An arginine dominates this site: a long, positively charged side chain on a target helix, open to acidic partners and to greasy ones. Beside it lie a loop rich in small residues, a methionine and a lysine further along the same helix, and a separate patch with a threonine, a glutamine and a phenylalanine. The target is a bacterial methylated-DNA--protein-cysteine methyltransferase, an enzyme that repairs alkylated DNA by moving the alkyl group onto one of its own cysteines.

Target sequence: MESKAVYDSEIGKIEITCDEDGVTCIAIVQELSNNYEKTALADEAYEQISEYLNGRRRRFDFKYKLIGTQFQRKVWEELTKIPYGETRSYKEIAEAIGSPGAARAVGMANNKNPIMIAVPCHRVIGADGKLVGYAAGLAVKSHLLKLEADNK

The binder is a 91-residue minibinder that meets the target with two helices, its second and third.

Starting binder sequence: NEEEEENLDPGAADILVFLQQLQEMASDLDDFEELLRDIMRENPGKRKRYTRVVKRRVRRMMRQELTPEQRRAMEFARELAEELAEELDNQ

In silico complex, binder last:
Amino acid sequence: MESKAVYDSEIGKIEITCDEDGVTCIAIVQELSNNYEKTALADEAYEQISEYLNGRRRRFDFKYKLIGTQFQRKVWEELTKIPYGETRSYKEIAEAIGSPGAARAVGMANNKNPIMIAVPCHRVIGADGKLVGYAAGLAVKSHLLKLEADNK
Amino acid sequence: NEEEEENLDPGAADILVFLQQLQEMASDLDDFEELLRDIMRENPGKRKRYTRVVKRRVRRMMRQELTPEQRRAMEFARELAEELAEELDNQ
Repeated sequence: MESKAVYDSEIGKIEITCDEDGVTCIAIVQELSNNYEKTALADEAYEQISEYLNGRRRRFDFKYKLIGTQFQRKVWEELTKIPYGETRSYKEIAEAIGSPGAARAVGMANNKNPIMIAVPCHRVIGADGKLVGYAAGLAVKSHLLKLEADNK
Repeated sequence: NEEEEENLDPGAADILVFLQQLQEMASDLDDFEELLRDIMRENPGKRKRYTRVVKRRVRRMMRQELTPEQRRAMEFARELAEELAEELDNQ
């Protein structure tokens, strides 16, 4: 059984999807669906996202689950180890998860991150420092990186 | 050996990851095509190498017990590698 809630924020409309075990998706949406239902879990997750966006939170402790392939989960789990205000290259992530050379595959897994911000895919950038791809758009990625740099 | 050298290539590493994800049926076939197309465009001298990498890994995977959907995805990947290399060589 799955529920969805939507919240307004400075970076757009944030949709949070939950099942009985945890948050399964946090994403920016352009079009709203129907039958939104705010739950205690979705409200808790959004409160933490809001605190982060205001520069008051660096870590997240709401329940979530990462649904994907084994490779995708390895990438997403490694992303959670990147400290606030730091960045890594796609190559560094590939090496850390034992798949050296698979930087493109890491990038595609990064772009399919189901839980934005709490799984910090915005902290992965190109080896030359260029912003490359982000599911919510490069403007959002740039905003999140600047927020973290200003508050580290 | 030749297979070990080919598998150390970064393009091959990406391809092998995606073939495994196709077997799990989590990746869209369009994602694999996009990835393979980009890699082959950037490395015109290695298109035959990448085709061999795909075909060799698909042959190995086909020896496993696969669902019909998994088998179709592996067959698509093999055919795509041949067709895409030829398409790009003609551009």

In the starting model, the arginine, target Arg104, met binder Asp14 on helix 2 and Leu35, Ile39 and Glu42 on helix 3. Helix 2 also ran along the target loop around Gly101 and reached Thr69, Gln70 and Phe71. Helix 3 covered target Met108 and paired Asp31 with Lys112.

Nothing here was measured in a laboratory; the structures and the binding effects are all computational predictions. Each mutant was built on the incumbent, the best design so far, and compared with it.

### Mutant 1: E24L, D31I, E42Q

The swaps E24L, D31I and E42Q together were predicted to yield a binder that, compared to the incumbent, gripped the target far less firmly. The starting design stayed the incumbent. Glu24 had hydrogen-bonded to the backbone of target Gln70, while Asp31 and Glu42 had formed salt bridges with Lys112 and Arg104. The mutant had no reliably modelled pose, so its new contacts are unknown. Losing three acids near a site with two basic residues probably hurt, but the trio does not show which loss mattered most.

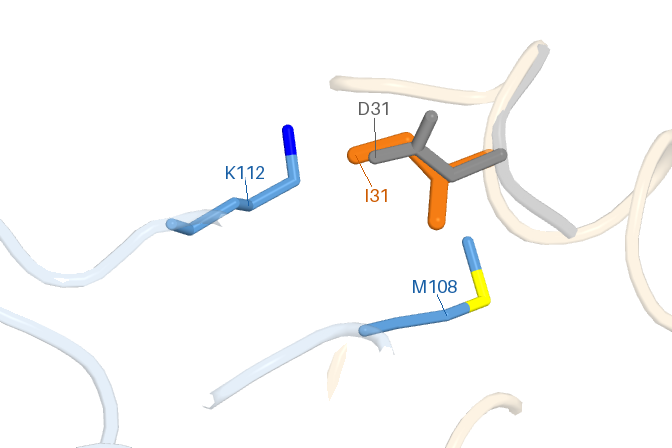
Close-up of D31I laid onto the earlier design's pose, with the old side chain gray, the new one orange, and target Met108 and Lys112 blue. Only one of the repeated predictions is pictured each time, with dashes for its possible hydrogen bonds; only those that persist from model to model count as bonds in the text.

### Mutant 2: P10S, V17D, E24L

With P10S, V17D and E24L present, the binder's hold on the target was predicted to loosen greatly, and the incumbent was kept. All three positions are on helix 2. Pro10 had rested on target Gly101, Val17 had sat between Phe71 and Ala105, and Glu24 had held Thr69 and the Gln70 backbone. The model could not place this mutant with confidence. V17D put a charge where a greasy side chain had met greasy neighbors, a likely penalty, though the other two swaps may share the blame.

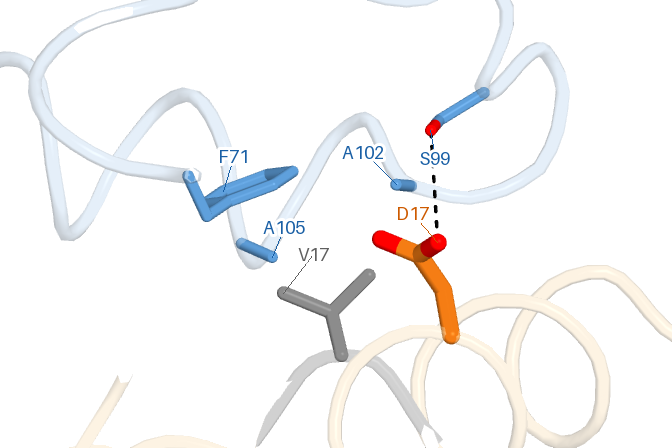
Close-up of V17D with target Phe71, Ser99, Ala102 and Ala105.

### Mutant 3: F18M

In this binder, F18M was predicted to boost binding, and it became part of the new incumbent. Phe18, on helix 2, had touched target Ala105 and Met108. Met18 kept only the Met108 contact, so the contact list does not explain the gain. One possibility is that methionine's flexible, greasy chain suited Met108 better than a rigid ring did.

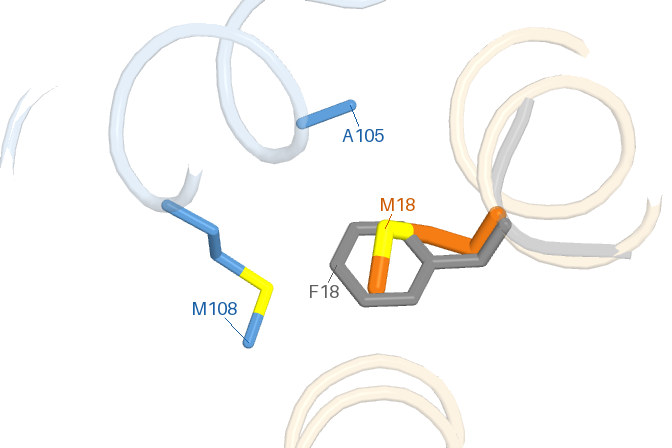
Close-up of F18M with target Ala105 and Met108.

### Mutant 4: Q21H

For the Q21H variant, predicted binding persisted about unchanged, and the incumbent kept its glutamine. Gln21, further along helix 2, had hydrogen-bonded to target Thr69 and lain against both Thr69 and Phe71. His21 kept only the packing against Thr69. The lost contacts apparently counted for little, perhaps because histidine is also polar and still covered the threonine.

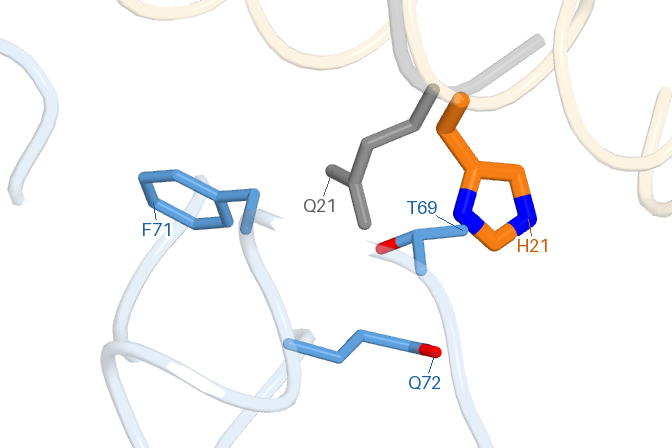
Close-up of Q21H with target Thr69, Phe71 and Gln72.

### Mutant 5: E24R

The single swap E24R was predicted to yield a binder that, compared to the incumbent, gripped the target far less firmly, so it was not carried forward. Glu24, near the end of helix 2, had lain against target Thr69 and hydrogen-bonded to the backbone of Gln70. With arginine there, no trustworthy pose emerged. The swap reversed the charge and removed the acid that had made that hydrogen bond, which is the likeliest reason for the drop.

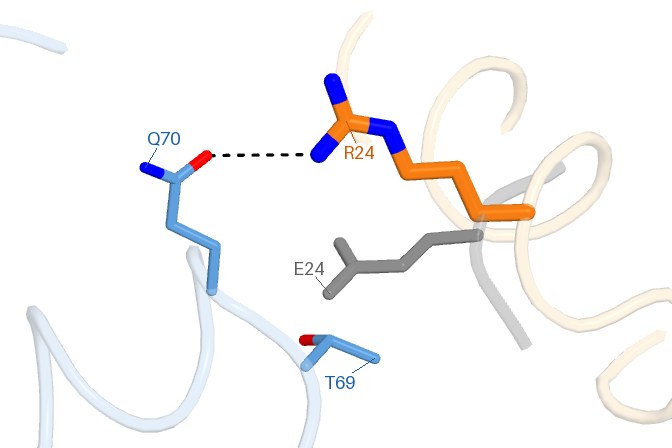
Close-up of E24R with target Thr69 and Gln70.

### Mutant 6: D14Y

With D14Y present, the binder's hold on the target was predicted to loosen greatly; the incumbent stood. Asp14 had been one of the busiest residues on helix 2, touching target Ala102 and Arg104 and hydrogen-bonding to the backbone of Arg104 and Ala105. The tyrosine version could not be docked with any certainty. A large aromatic ring probably could not take over the work of a small, acidic side chain here.

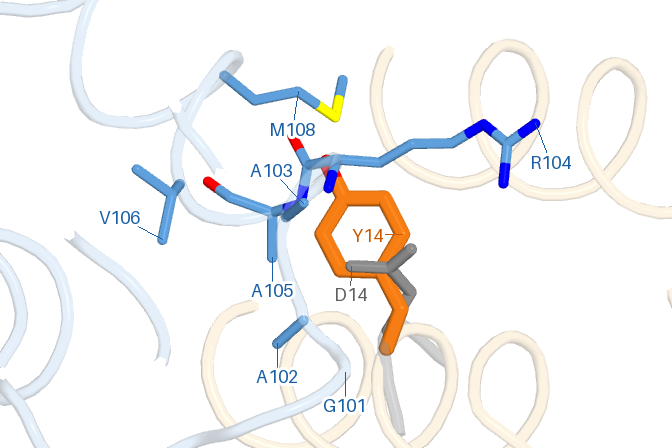
Close-up of D14Y laid onto the earlier design's pose, with target residues including Ala102, Arg104 and Ala105.

### Mutant 7: Q21P

In this binder, Q21P was predicted to reduce binding severely, and the incumbent again kept Gln21. The glutamine's contacts with target Thr69 and Phe71 had no dependable replacement, because the modelled pose was not reliable. Q21H had already shed some of those contacts at almost no predicted cost, so the side chain alone seems a poor explanation. Proline tends to disrupt helices, and position 21 is within helix 2, so damage to the binder's own fold is the likelier cause.

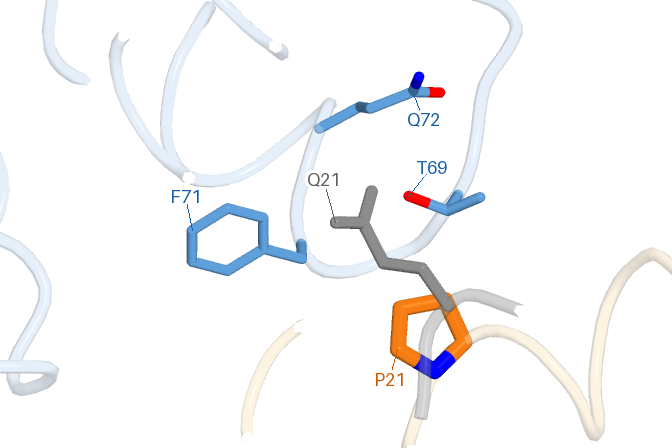
Close-up of Q21P with target Thr69, Phe71 and Gln72.

### Mutant 8: E24Y, L35Y, I39F

For the variant carrying E24Y, L35Y and I39F, predicted binding deteriorated sharply, and none of the swaps was kept. Glu24 had served the Thr69 and Gln70 patch. On helix 3, Leu35 had covered target Arg104 and Met108, and Ile39 had lain along Arg104. No credible pose was found for the mutant. Three bulky aromatic rings may have been too much for surfaces that had fitted smaller side chains, but the result cannot be assigned to any one of them.

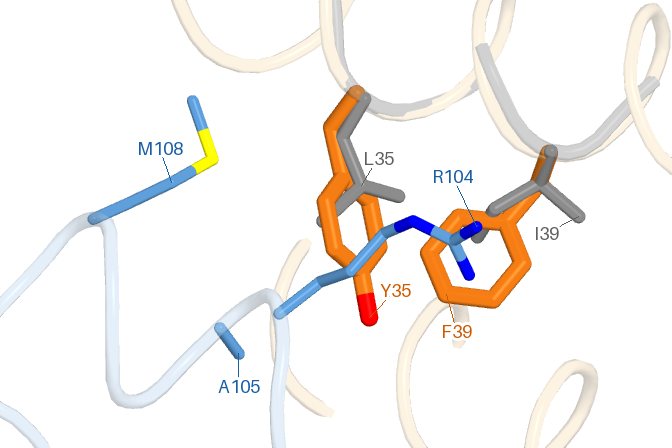
Close-up of L35Y and I39F laid onto the earlier design's pose, with target Arg104, Ala105 and Met108.

### Mutant 9: I39E

The swap I39E was predicted to yield a binder that, compared to the incumbent, gripped the target less firmly, a plain loss rather than a collapse. Isoleucine stayed in the incumbent. Ile39 had made greasy contact with target Arg104; Glu39 kept contact and added a salt bridge. The extra bridge did not pay off in the prediction, possibly because Glu42 already supplied Arg104 with an acidic partner and the greasy cover was lost.

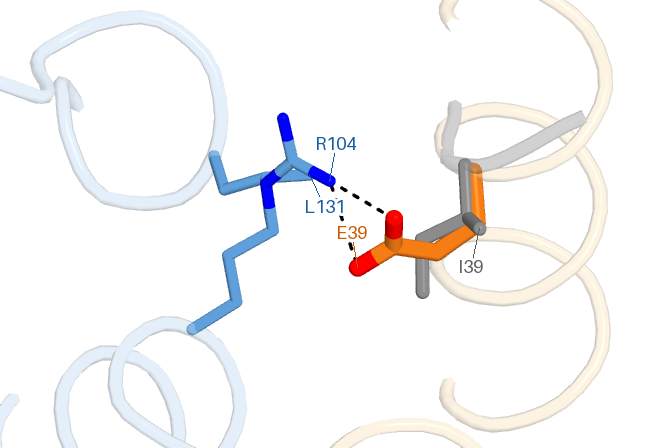
Close-up of I39E with target Arg104 and Leu131.

### Mutant 10: D14N

With D14N present, the binder's hold on the target was predicted to tighten, and the swap joined F18M in a new incumbent. Asn14 kept Asp14's contacts with target Ala102 and Arg104 and its hydrogen bonds to the backbone of Arg104 and Ala105. It also gained one to the backbone of Gly101. Asparagine is close to aspartate in size but uncharged, and its amide probably suited this stretch of exposed backbone better.

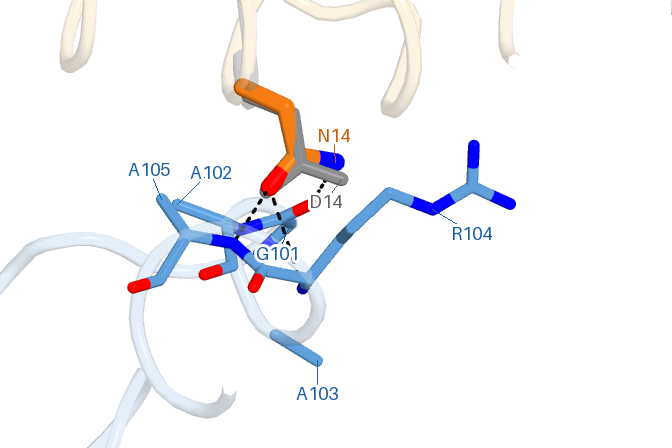
Close-up of D14N with target Gly101, Ala102, Arg104 and Ala105.

### Mutant 11: N1S

In this binder, N1S was predicted to leave binding about unaltered, and the incumbent kept Asn1. The residue sits in the loop at the start of the chain, with no steady target contact before or after the swap. One small polar residue replaced another away from the interface, so little change was to be expected.

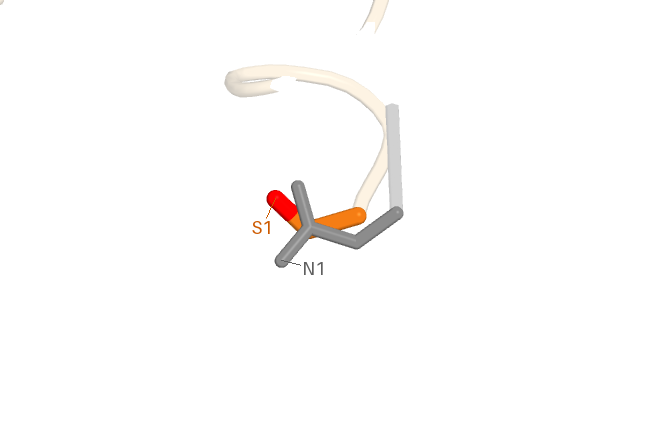
Close-up of N1S, where no target residue lies close enough to be drawn.

### Mutant 12: L35W

For the L35W variant, predicted binding deteriorated sharply, and leucine remained in the incumbent. Leu35, in the middle of helix 3, had covered target Arg104 and Met108. With tryptophan the model gave no pose worth trusting. The much larger ring system probably did not fit the space leucine had filled.

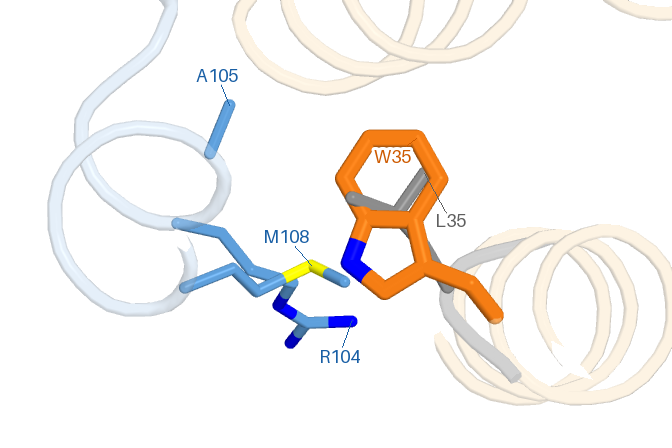
Close-up of L35W with target Arg104, Ala105 and Met108.

### Mutant 13: G11D, D30Q, E42D

The swaps G11D, D30Q and E42D together were predicted to yield a binder that, compared to the incumbent, gripped the target far less firmly, and all three were dropped. Neither position 11 nor position 30 had a steady target contact before or after. Asp42 kept Glu42's salt bridge with target Arg104, but Ile39 lost its contact with that arginine. That one loss seems too small to explain so large a drop, and the trio does not reveal which swap was responsible.

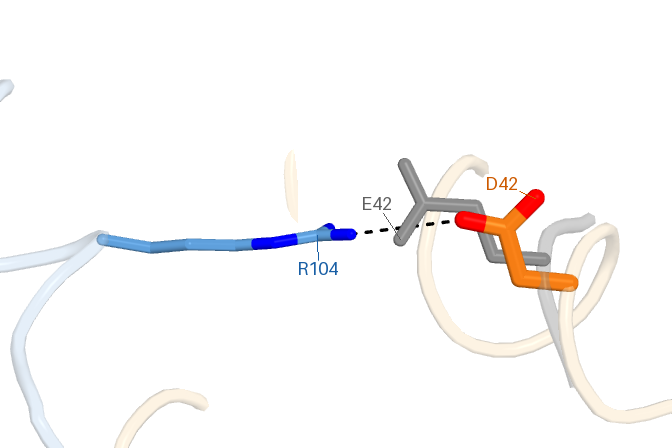
Close-up of E42D, from the mutant that also carried G11D and D30Q, with target Arg104.

### Mutant 14: E42W

With E42W present, the binder's hold on the target was predicted to loosen greatly, so the incumbent kept its glutamate. Glu42, towards the end of helix 3, had formed a salt bridge with target Arg104. Trp42 made only marginal contact with it. A neutral ring cannot replace a charge pair, which probably accounts for much of the loss.

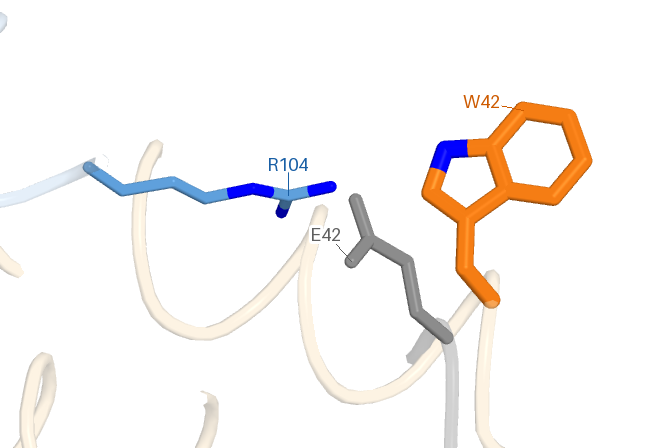
Close-up of E42W with target Arg104.

### Mutant 15: A13E, D38S, E42D

In this binder, A13E, D38S and E42D together were predicted to leave binding about unaltered, and the incumbent was kept. Ala13 had touched only target Gly101; Glu13 reached Ser99 as well and hydrogen-bonded to the Gly101 backbone. Ser38 bonded to Arg104 through both its backbone and its side chain, where Asp38 had hardly met it. Asp42 preserved the salt bridge, Glu34 gained contact with Met108, and Leu35 gained contact with Ala105. Why so many added contacts brought no predicted gain is not clear from the model.

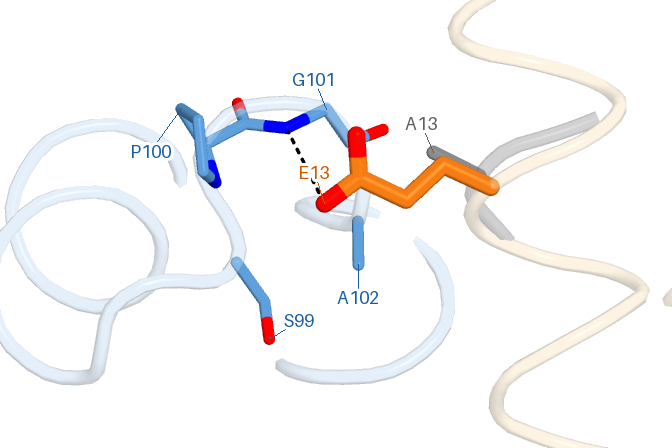
Close-up of A13E with target Ser99, Pro100, Gly101 and Ala102.

### Mutant 16: V17L

For the V17L variant, predicted binding deteriorated sharply, and valine stayed in the incumbent. Val17 had nestled against target Phe71 and Ala105 from the middle of helix 2. The leucine version had no convincing pose. Leucine is just as greasy but slightly larger, so the likeliest problem is a lack of room.

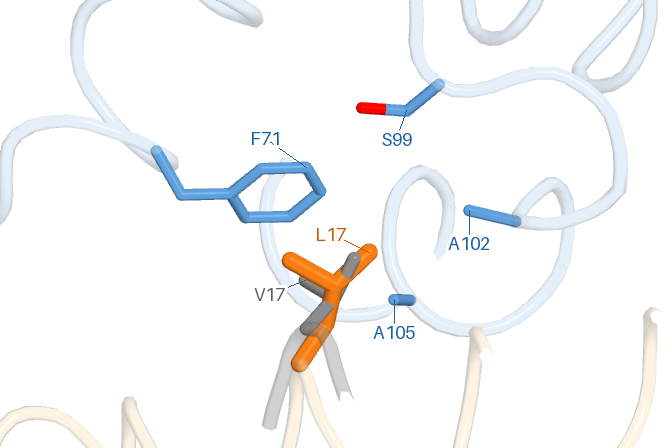
Close-up of V17L with target Phe71, Ser99, Ala102 and Ala105.

### Mutant 17: A13L, D38N, E42Q

The swaps A13L, D38N and E42Q together were predicted to yield a binder that, compared to the incumbent, gripped the target far less firmly, and none was carried forward. Ala13 had rested on target Gly101, Asp38 had made slight contact with Arg104, and Glu42 had held Arg104 by a salt bridge. The mutant's pose was too uncertain to read. E42Q removed the charge behind that bridge, a plausible contributor, but A13L and D38N cannot be cleared.

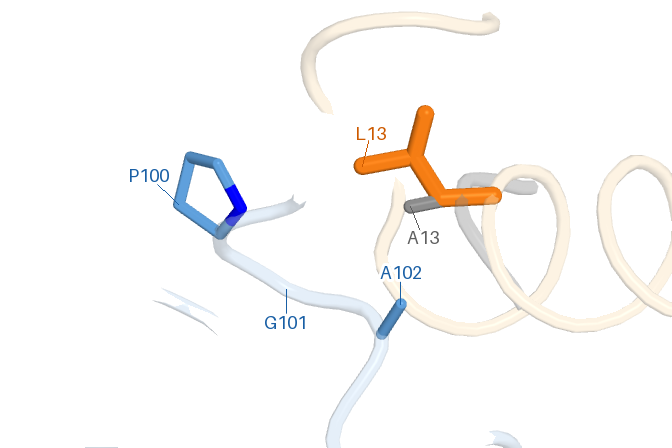
Close-up of A13L with target Pro100, Gly101 and Ala102.

### Mutant 18: P10E, M25N, E42D

With P10E, M25N and E42D present, the binder's hold on the target was predicted to tighten, and all three swaps entered the incumbent. Glu10 kept Pro10's contact with target Gly101, and Asp42 kept the salt bridge with Arg104. Asn25, in the loop after helix 2, lost Met25's contact with Thr69, while Leu35 gained one with Ala105. These small changes do not clearly explain the gain, and the three swaps were not separated.

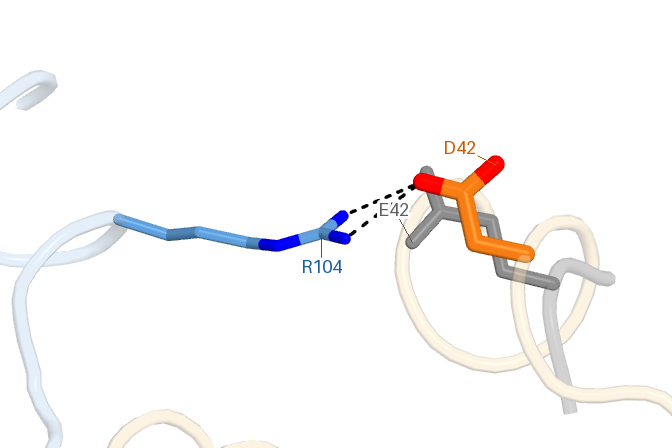
Close-up of E42D, from the mutant that also carried P10E and M25N, with target Arg104.

### The final design

The last incumbent was the best design overall. It carried P10E, D14N, F18M, M25N and E42D, and was predicted to bind far better than the starting design, with a confidently modelled interface.

Final binder sequence: NEEEEENLDEGAANILVMLQQLQENASDLDDFEELLRDIMRDNPGKRKRYTRVVKRRVRRMMRQELTPEQRRAMEFARELAEELAEELDNQ

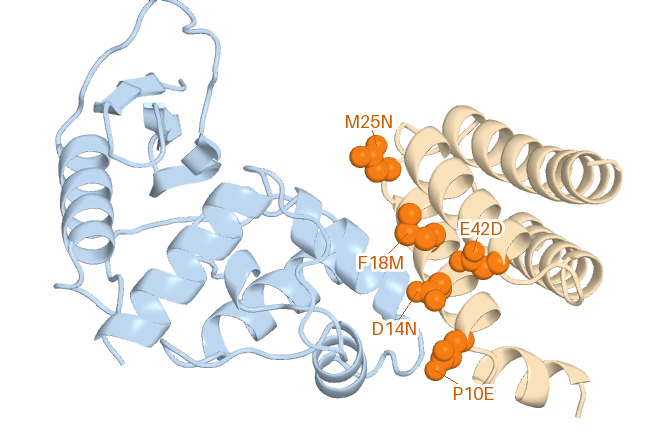
The whole final complex, target pale blue and binder pale orange, with the side chains that differ from the start shown as orange spheres.

### What this target wants from a binder

The predictions favor an acid at position 42 facing target Arg104. Glutamate and aspartate both kept the salt bridge, and tryptophan alone was costly. Glutamine appeared only in failed combinations. Leu35 and Ile39 supply greasy cover beside that charge pair: tryptophan at 35 and glutamate at 39 each weakened predicted binding.

On helix 2, position 14 favors a small polar side chain that can hydrogen-bond to the target backbone from Gly101 to Ala105. Asparagine did better than aspartate, and tyrosine failed. Position 17 favors valine, since even leucine was too much. Position 18 favors methionine over phenylalanine against target Met108.

At the Thr69 to Phe71 patch, glutamate at 24 looks important, and arginine there was heavily penalized. Position 21 is more forgiving of a polar swap, but not of proline. Asp31 pairs with target Lys112 and seems worth keeping, although it was changed only alongside other residues.

Evidence is thinner elsewhere. Glutamate at 10 and asparagine at 25 came in with a successful trio, so their separate worth is unknown. Position 13 accepted glutamate in a neutral combination, while leucine there appeared only in a failed one. Overall, the predictions favor keeping the acids that face basic residues or the target backbone, using compact greasy side chains between them, and avoiding bulky aromatics at 14, 35 and 42. Added contacts were no guarantee of a better prediction.